# Side-chain chemistry at a minibinder interface with a bacterial transcriptional regulator

A protein surface that mixes hydrophobic and charged groups poses a double problem: a binder must cover the former without stripping water from the latter and leaving them unpaired. The site considered here, on a transcriptional regulator from Candidatus Rokubacteria bacterium, is such a surface.

The target sequence, possibly a single domain, is: MGSQATAAGVKTAEFRHARSCHNHLAGRSGVVLLEDLLARGWVVQERKAYVLTDLGHLELTRRGFALRPAMKGLGCTDLTERRDHLAGPLGRALLDALLAHGRLARRRSSRELLVRRRIL

The starting design, a helical minibinder of 87 residues, is: SRKLEKVLREFVKELKKEEKSASPKVKKLIKELIKKISKAKNAKEMMDIMIDYAKKIKDIDPKALKLLLEQLPVLAKLVAAEEAAAQ

Computed backbone of the complex, before any changes:
Amino acid sequence: MGSQATAAGVKTAEFRHARSCHNHLAGRSGVVLLEDLLARGWVVQERKAYVLTDLGHLELTRRGFALRPAMKGLGCTDLTERRDHLAGPLGRALLDALLAHGRLARRRSSRELLVRRRIL
Amino acid sequence: SRKLEKVLREFVKELKKEEKSASPKVKKLIKELIKKISKAKNAKEMMDIMIDYAKKIKDIDPKALKLLLEQLPVLAKLVAAEEAAAQ
């Protein structure tokens, strides 16, 4: 469900919930995704990079993500959440996979993304 | 499928190379892996078996683990193709 009660509140809430930022997932969904990956030990932070662990590679592959070993991404401070979401090659690969699997969908004239199913 | 059979043949060849230099424990795991993936009926089954064995060797043999991890993207693409064909 990506819609809210009012037109202004609906767009603002959907924008904050999930959107594209260039080629990676932003908004609350993007921040929660990165924090979940970190909490699971599937990604680790090394200096300015976020690196896919071997465990993360195995677990994400089982969930339908076609990732290379040890892929890296970058932290990108989210405009509305003021916390990192995942950018760079790993961030792009995750967004591409989520769209391809139908867990996220694009809107025609908007950076907003619809969350159709559980991201992980 | 023809693509899966090609992937299987090439991967088994690489696994047998690793087996020659592996510790006895890892040799046993590689032999079991080869037997199970040779019986796999589709890319999904083969991928699931490989993930199971990658977890078993993860803390034992980094070289063998690397071999398995490098194969996973190829299999994941085949799984996606199989799922699209079934829809």

All structures and effects are computed rather than measured, with each outcome drawn from a comparison of predicted interfaces. Each round makes substitutions in the parent sequence, the best binder design so far.

## 1. L69F/P73F/A76I

Larger hydrophobic side chains enter binder helix 4. The original residues have no assignable contacts, because the starting design cannot be placed reliably on the target. The predicted effect is negative. Placement remains uncertain, so contacts offer no explanation.

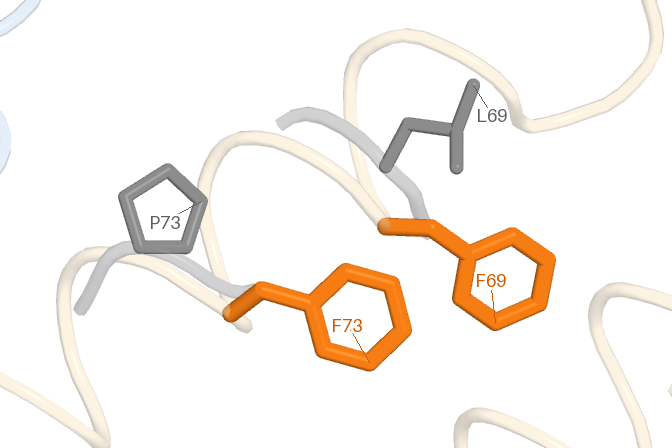
L69F and P73F, with the old binder overlaid on the new pose, old side chains gray and new ones orange; target residues, elsewhere blue, are too distant to draw. In every panel, a dashed line is a polar contact in that particular model; a bond that most other predictions lack is treated as absent in the text.

## 2. L65M/E70D/L72S

Again in helix 4, and without known partners, two leucines become methionine and serine while a glutamate shortens to aspartate. Predicted affinity is lower. No dependable binding mode emerges, and the starting design remains the parent sequence.

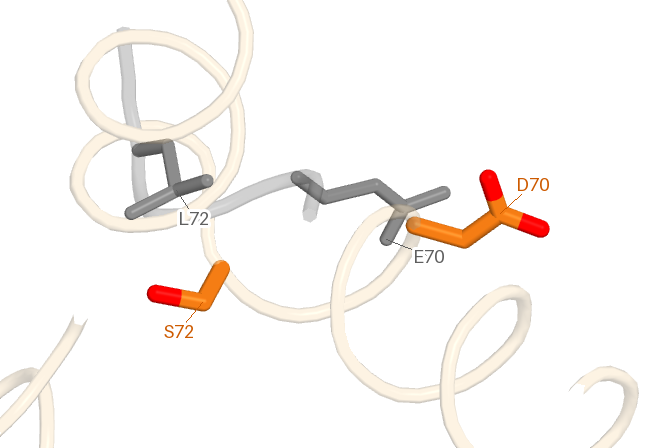
L72S and E70D, with the old binder overlaid on the new pose and no target residue nearby.

## 3. A54V/K55R/L69Q

Two side chains in helix 3 grow and a leucine in helix 4 becomes polar, all at positions lacking defined contacts. The modelled interface deteriorates. The geometry is still too uncertain to suggest why.

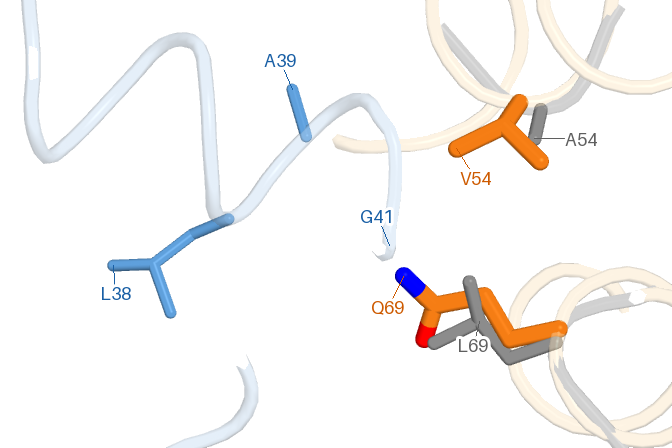
L69Q and A54V, with the old binder overlaid on the new pose, near target L38, A39 and G41.

## 4. L69Q

Glutamine alone replaces binder L69, which has no established partner. Predicted affinity is far higher, and the substitution is carried forward.

Q69 hydrogen-bonds to target D54 and H57 and rests against target H57 and P69. Its amide probably fixes the binder's orientation through directional bonds that leucine cannot make. By comparison, A54V, K55R or both appear to cancel this benefit in round 3.

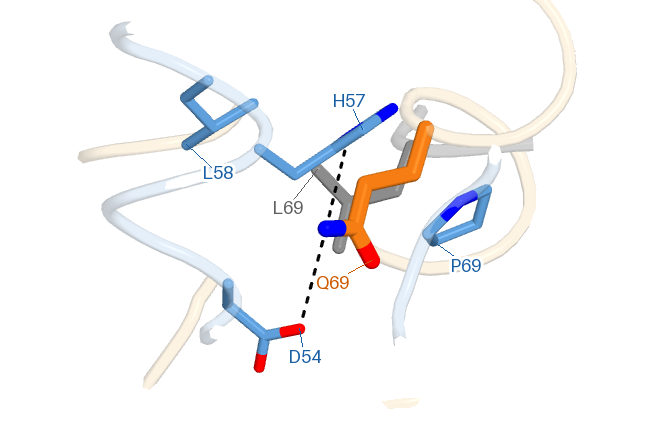
L69Q beside target D54, H57, L58 and P69.

## 5. L8N/I51V/K58V

Binder I51, in helix 3, lies against target L58, T61 and R62, whereas binder L8 (helix 1) and K58 (helix 3) make no persistent contact. The predicted effect is strongly negative.

V51 retains only target R62, V58 meets target D54, and binder M47, L72 and A76 lose contacts. Asparagine at position 8 might disturb the binder's fold, but no substitution can be singled out.

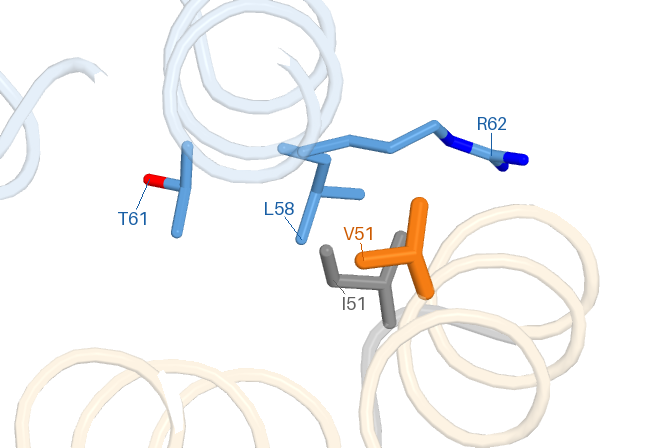
I51V beside target L58, T61 and R62.

## 6. D48N/K55V/A81E

In helix 3, D48 forms a salt bridge with target R62, while K55 pairs with target E59 but also lies near the like-charged R62. Binder A81, in helix 4, has no steady partner. The modelled interface improves, and all three substitutions join the parent sequence.

V55 nestles against target L55 and L58, and binder K58 now reaches target L55. N48 only grazes target R62, and E81 stays unengaged. Hydrophobic burial and relief of repulsion plausibly outweigh the lost salt bridges and the contacts shed by binder M47, L72 and A76, although the contributions are not separated.

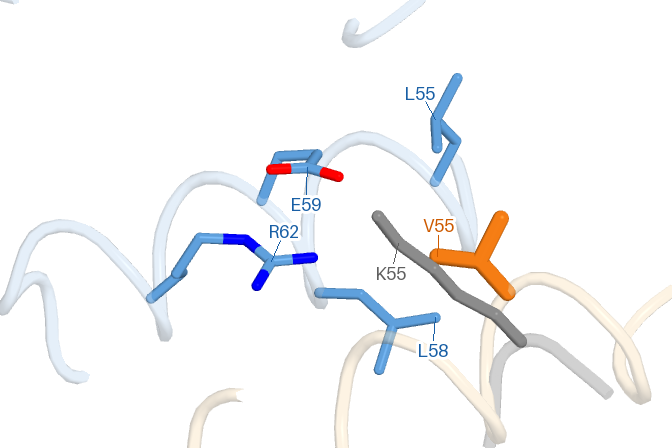
K55V among target L55, L58, E59 and R62.

## 7. I51S

Serine replaces the isoleucine that spans target L58, T61 and R62. Predicted affinity is much lower. The binder loses its defined placement, probably because a small polar side chain cannot cover this patch.

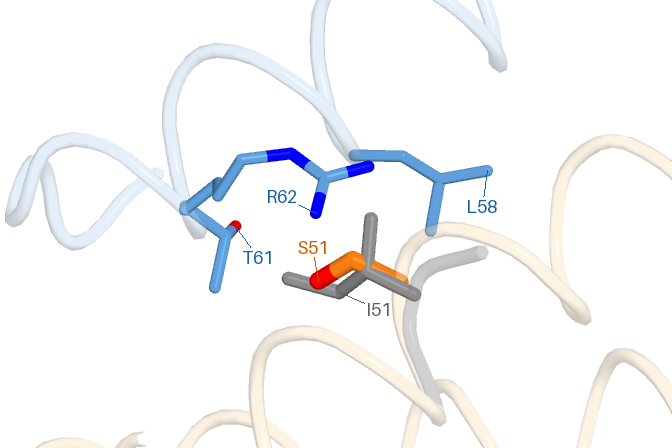
I51S overlaid on the earlier pose, with target L58, T61 and R62.

## 8. A54M

Binder A54, which touches target L58 from helix 3, becomes methionine. The modelled interface deteriorates sharply.

M54 still meets that leucine and binder M47 gains target T61, but binder V55, K58 and L65 lose target L58, L55 and D54, respectively. The extra bulk may wedge the surfaces apart.

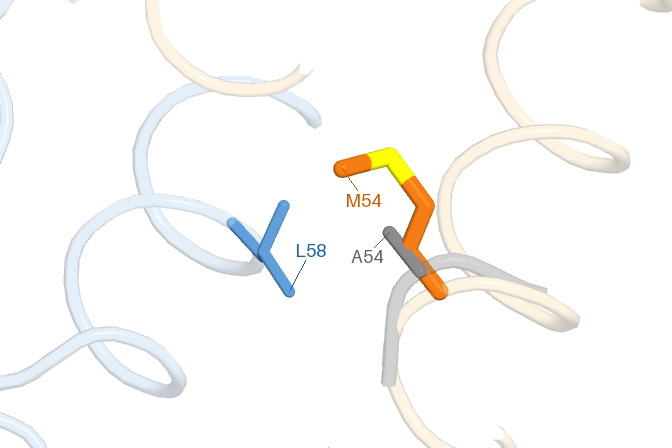
A54M against target L58.

## 9. E14K/K58V/D59N

Of these binder residues, only K58 consistently touches the target, at L55; E14 lies in helix 1 and D59 in a loop. Together the substitutions have a negative predicted effect.

V58 contacts target D54 instead, and binder Q69 loses its packing against target H57. Valine may be a poor replacement for lysine's long aliphatic stem, although it is not tested alone.

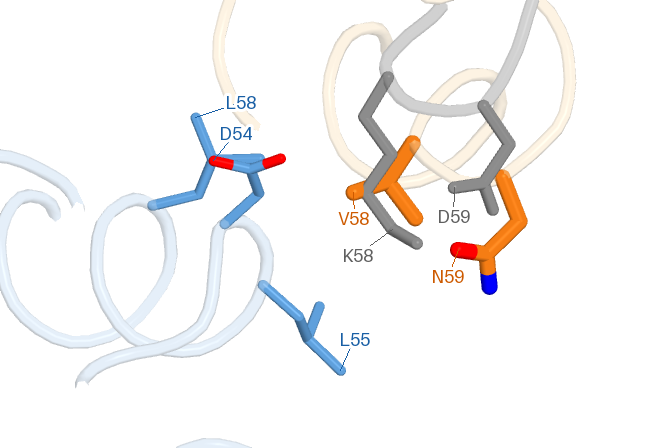
K58V and D59N with target D54, L55 and L58.

## 10. A54V/V55A/Q69E

In the parent sequence, A54 touches target L58, V55 covers target L55 and L58, and Q69 hydrogen-bonds to target H57 beside target P69. The combination gives far lower predicted affinity.

No reliable arrangement survives. A carboxylate near target D54, crowding at binder position 54 and reduced coverage by A55 are all possible causes.

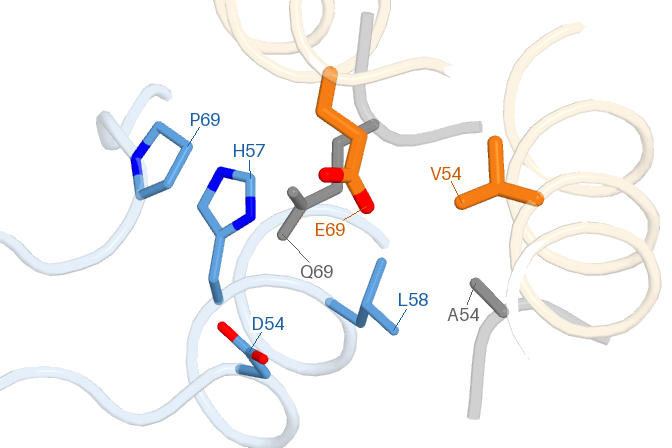
Q69E and A54V with target D54, H57, L58 and P69.

## 11. I51V

This substitution removes one carbon from the side chain contacting target L58, T61 and R62. Predicted affinity is essentially unchanged, and the parent sequence keeps isoleucine.

V51 loses target T61, but binder M47 takes up that contact and N48 hydrogen-bonds to target R62, apparently compensating. The loss in round 5 may therefore owe more to the accompanying substitutions, though the parent sequence differs.

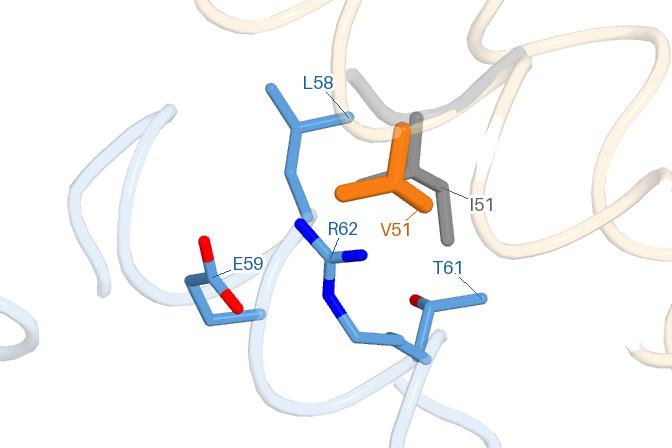
I51V with target L58, E59, T61 and R62.

## 12. Q69L

Binder Q69, hydrogen-bonded to target H57 and seated against target P69, reverts to leucine. The predicted effect is large and negative. Placement becomes uncertain again, suggesting that the substitutions from round 6 cannot replace the amide's contribution.

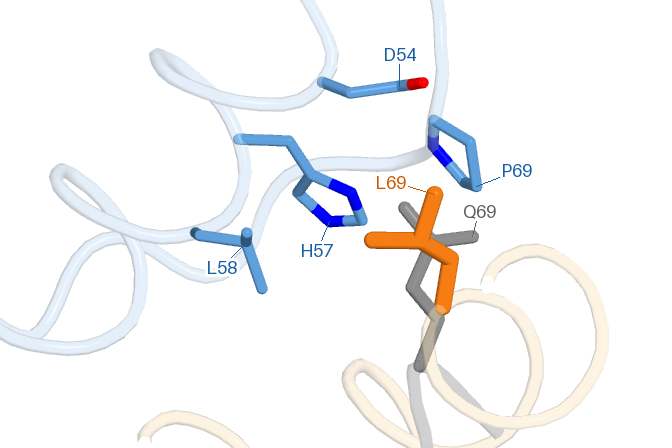
Q69L beside target D54, H57, L58 and P69.

## 13. I60E/A64V/Q69L

The same glutamine, partner of target H57 and P69, is replaced together with binder I60 (loop) and A64 (helix 4), neither in regular contact with the target. The modelled interface deteriorates markedly.

L69 settles on target L58, while binder V55, K58 and L65 lose contacts. Hydrophobic contact from position 69 seems a poor exchange for hydrogen bonding, although the other substitutions may contribute.

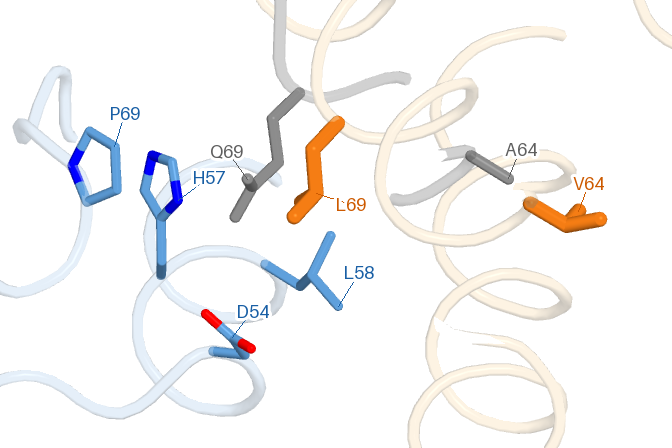
Q69L and A64V with target D54, H57, L58 and P69.

## 14. I51E/K58R/L72I

Binder I51 covers target L58, T61 and R62, K58 touches target L55, and L72 meets target T61 from helix 4. With all three replaced, predicted affinity is much lower.

The complex has no trustworthy geometry. Placing a charge against target L58 is a plausible cause, consistent with round 7, but I51E is not isolated here.

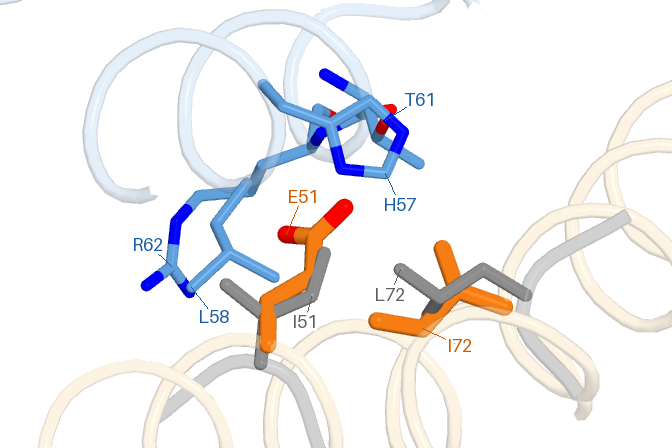
I51E and L72I overlaid on the earlier pose, with target H57, L58, T61 and R62.

## 15. Q69I

Isoleucine takes the place of the glutamine engaging target H57 and P69. A strongly negative predicted effect follows. The binder finds no settled position, presumably because isoleucine, like leucine, offers no side-chain hydrogen bond.

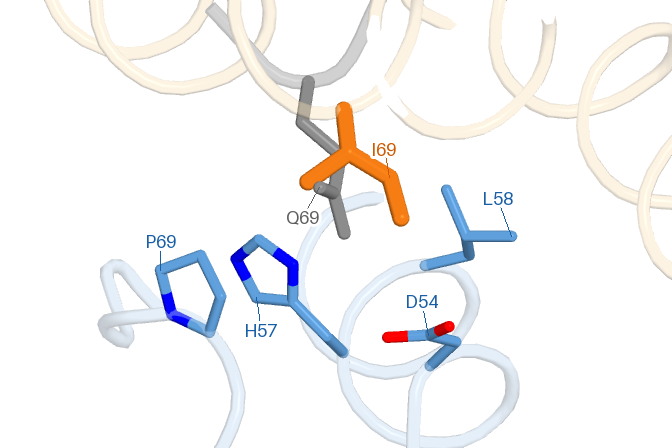
Q69I beside target D54, H57, L58 and P69.

## 16. A54G/P62K/A76Q

Binder A54 touches target L58, while P62 and A76, in binder helix 4, lack lasting contacts. Predicted affinity is higher, and this variant becomes the parent sequence.

K62 forms a salt bridge with target D54. Q76 lies against target T61 and hydrogen-bonds to the backbone of target F65, while G54 scarcely reaches target L58. The new polar contacts may secure helix 4 on either side of Q69, but individual credit cannot be assigned.

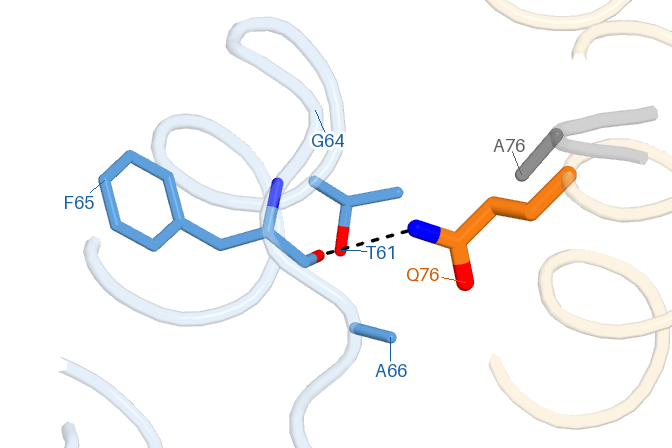
A76Q with target T61, G64, F65 and A66.

## 17. I51V/D52E/Q76L

In helix 3, I51 spans target L58, T61 and R62, and D52 pairs with that arginine. Binder Q76 engages target T61 and F65. The modelled interface deteriorates, so the substitutions are discarded.

E52 loses the salt bridge, and L76 touches target G64 and A66 without the backbone hydrogen bond. Target T61 again passes from binder position 51 to M47, and V55 loses target L58. Since I51V alone is neutral in round 11, the lost polar interactions are the likelier cause.

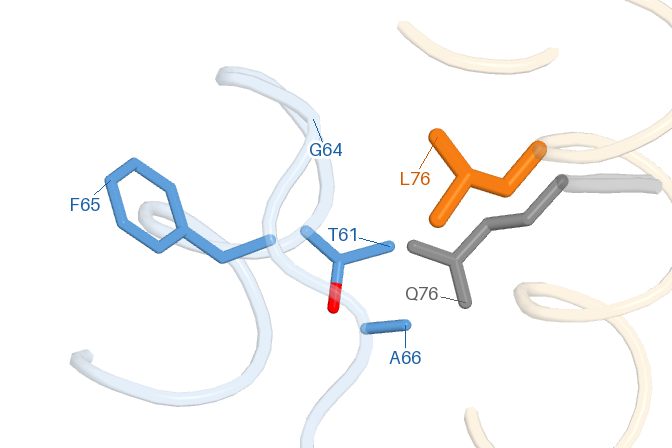
Q76L with target T61, G64, F65 and A66.

## What the predictions favor

The best design comes from round 16. It carries D48N/A54G/K55V/P62K/L69Q/A76Q/A81E and has a confidently modelled interface, with far higher predicted affinity than the start.

Its sequence is: SRKLEKVLREFVKELKKEEKSASPKVKKLIKELIKKISKAKNAKEMMNIMIDYGVKIKDIDKKALKLLQEQLPVLQKLVAEEEAAAQ

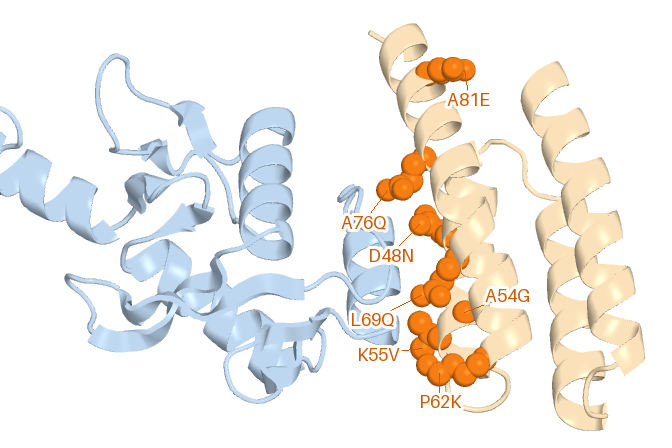
The final complex, with the target pale blue, the binder pale orange and side chains that differ from the start as orange spheres.

The predictions favor a hydrophobic helix 3 beside a helix 4 that supplies polar anchors. The clearest preferences are glutamine at binder position 69, bonding to target D54 and H57, and isoleucine or valine at 51, covering target L58 and R62.

Evidence from combined substitutions supports valine at binder position 55 and lysine at 58 over the target's leucines, aspartate at 52 opposite target R62, lysine at 62 opposite target D54, and glutamine at 76 reaching the backbone of target F65. Binder L65 and L72 complete the modelled packing against target D54 and T61.

The predictions disfavor hydrophobic replacements at binder position 69, and possibly an acidic one. They also argue against polar side chains at 51 and against bulk at 54, where alanine or glycine appears to let the surfaces close.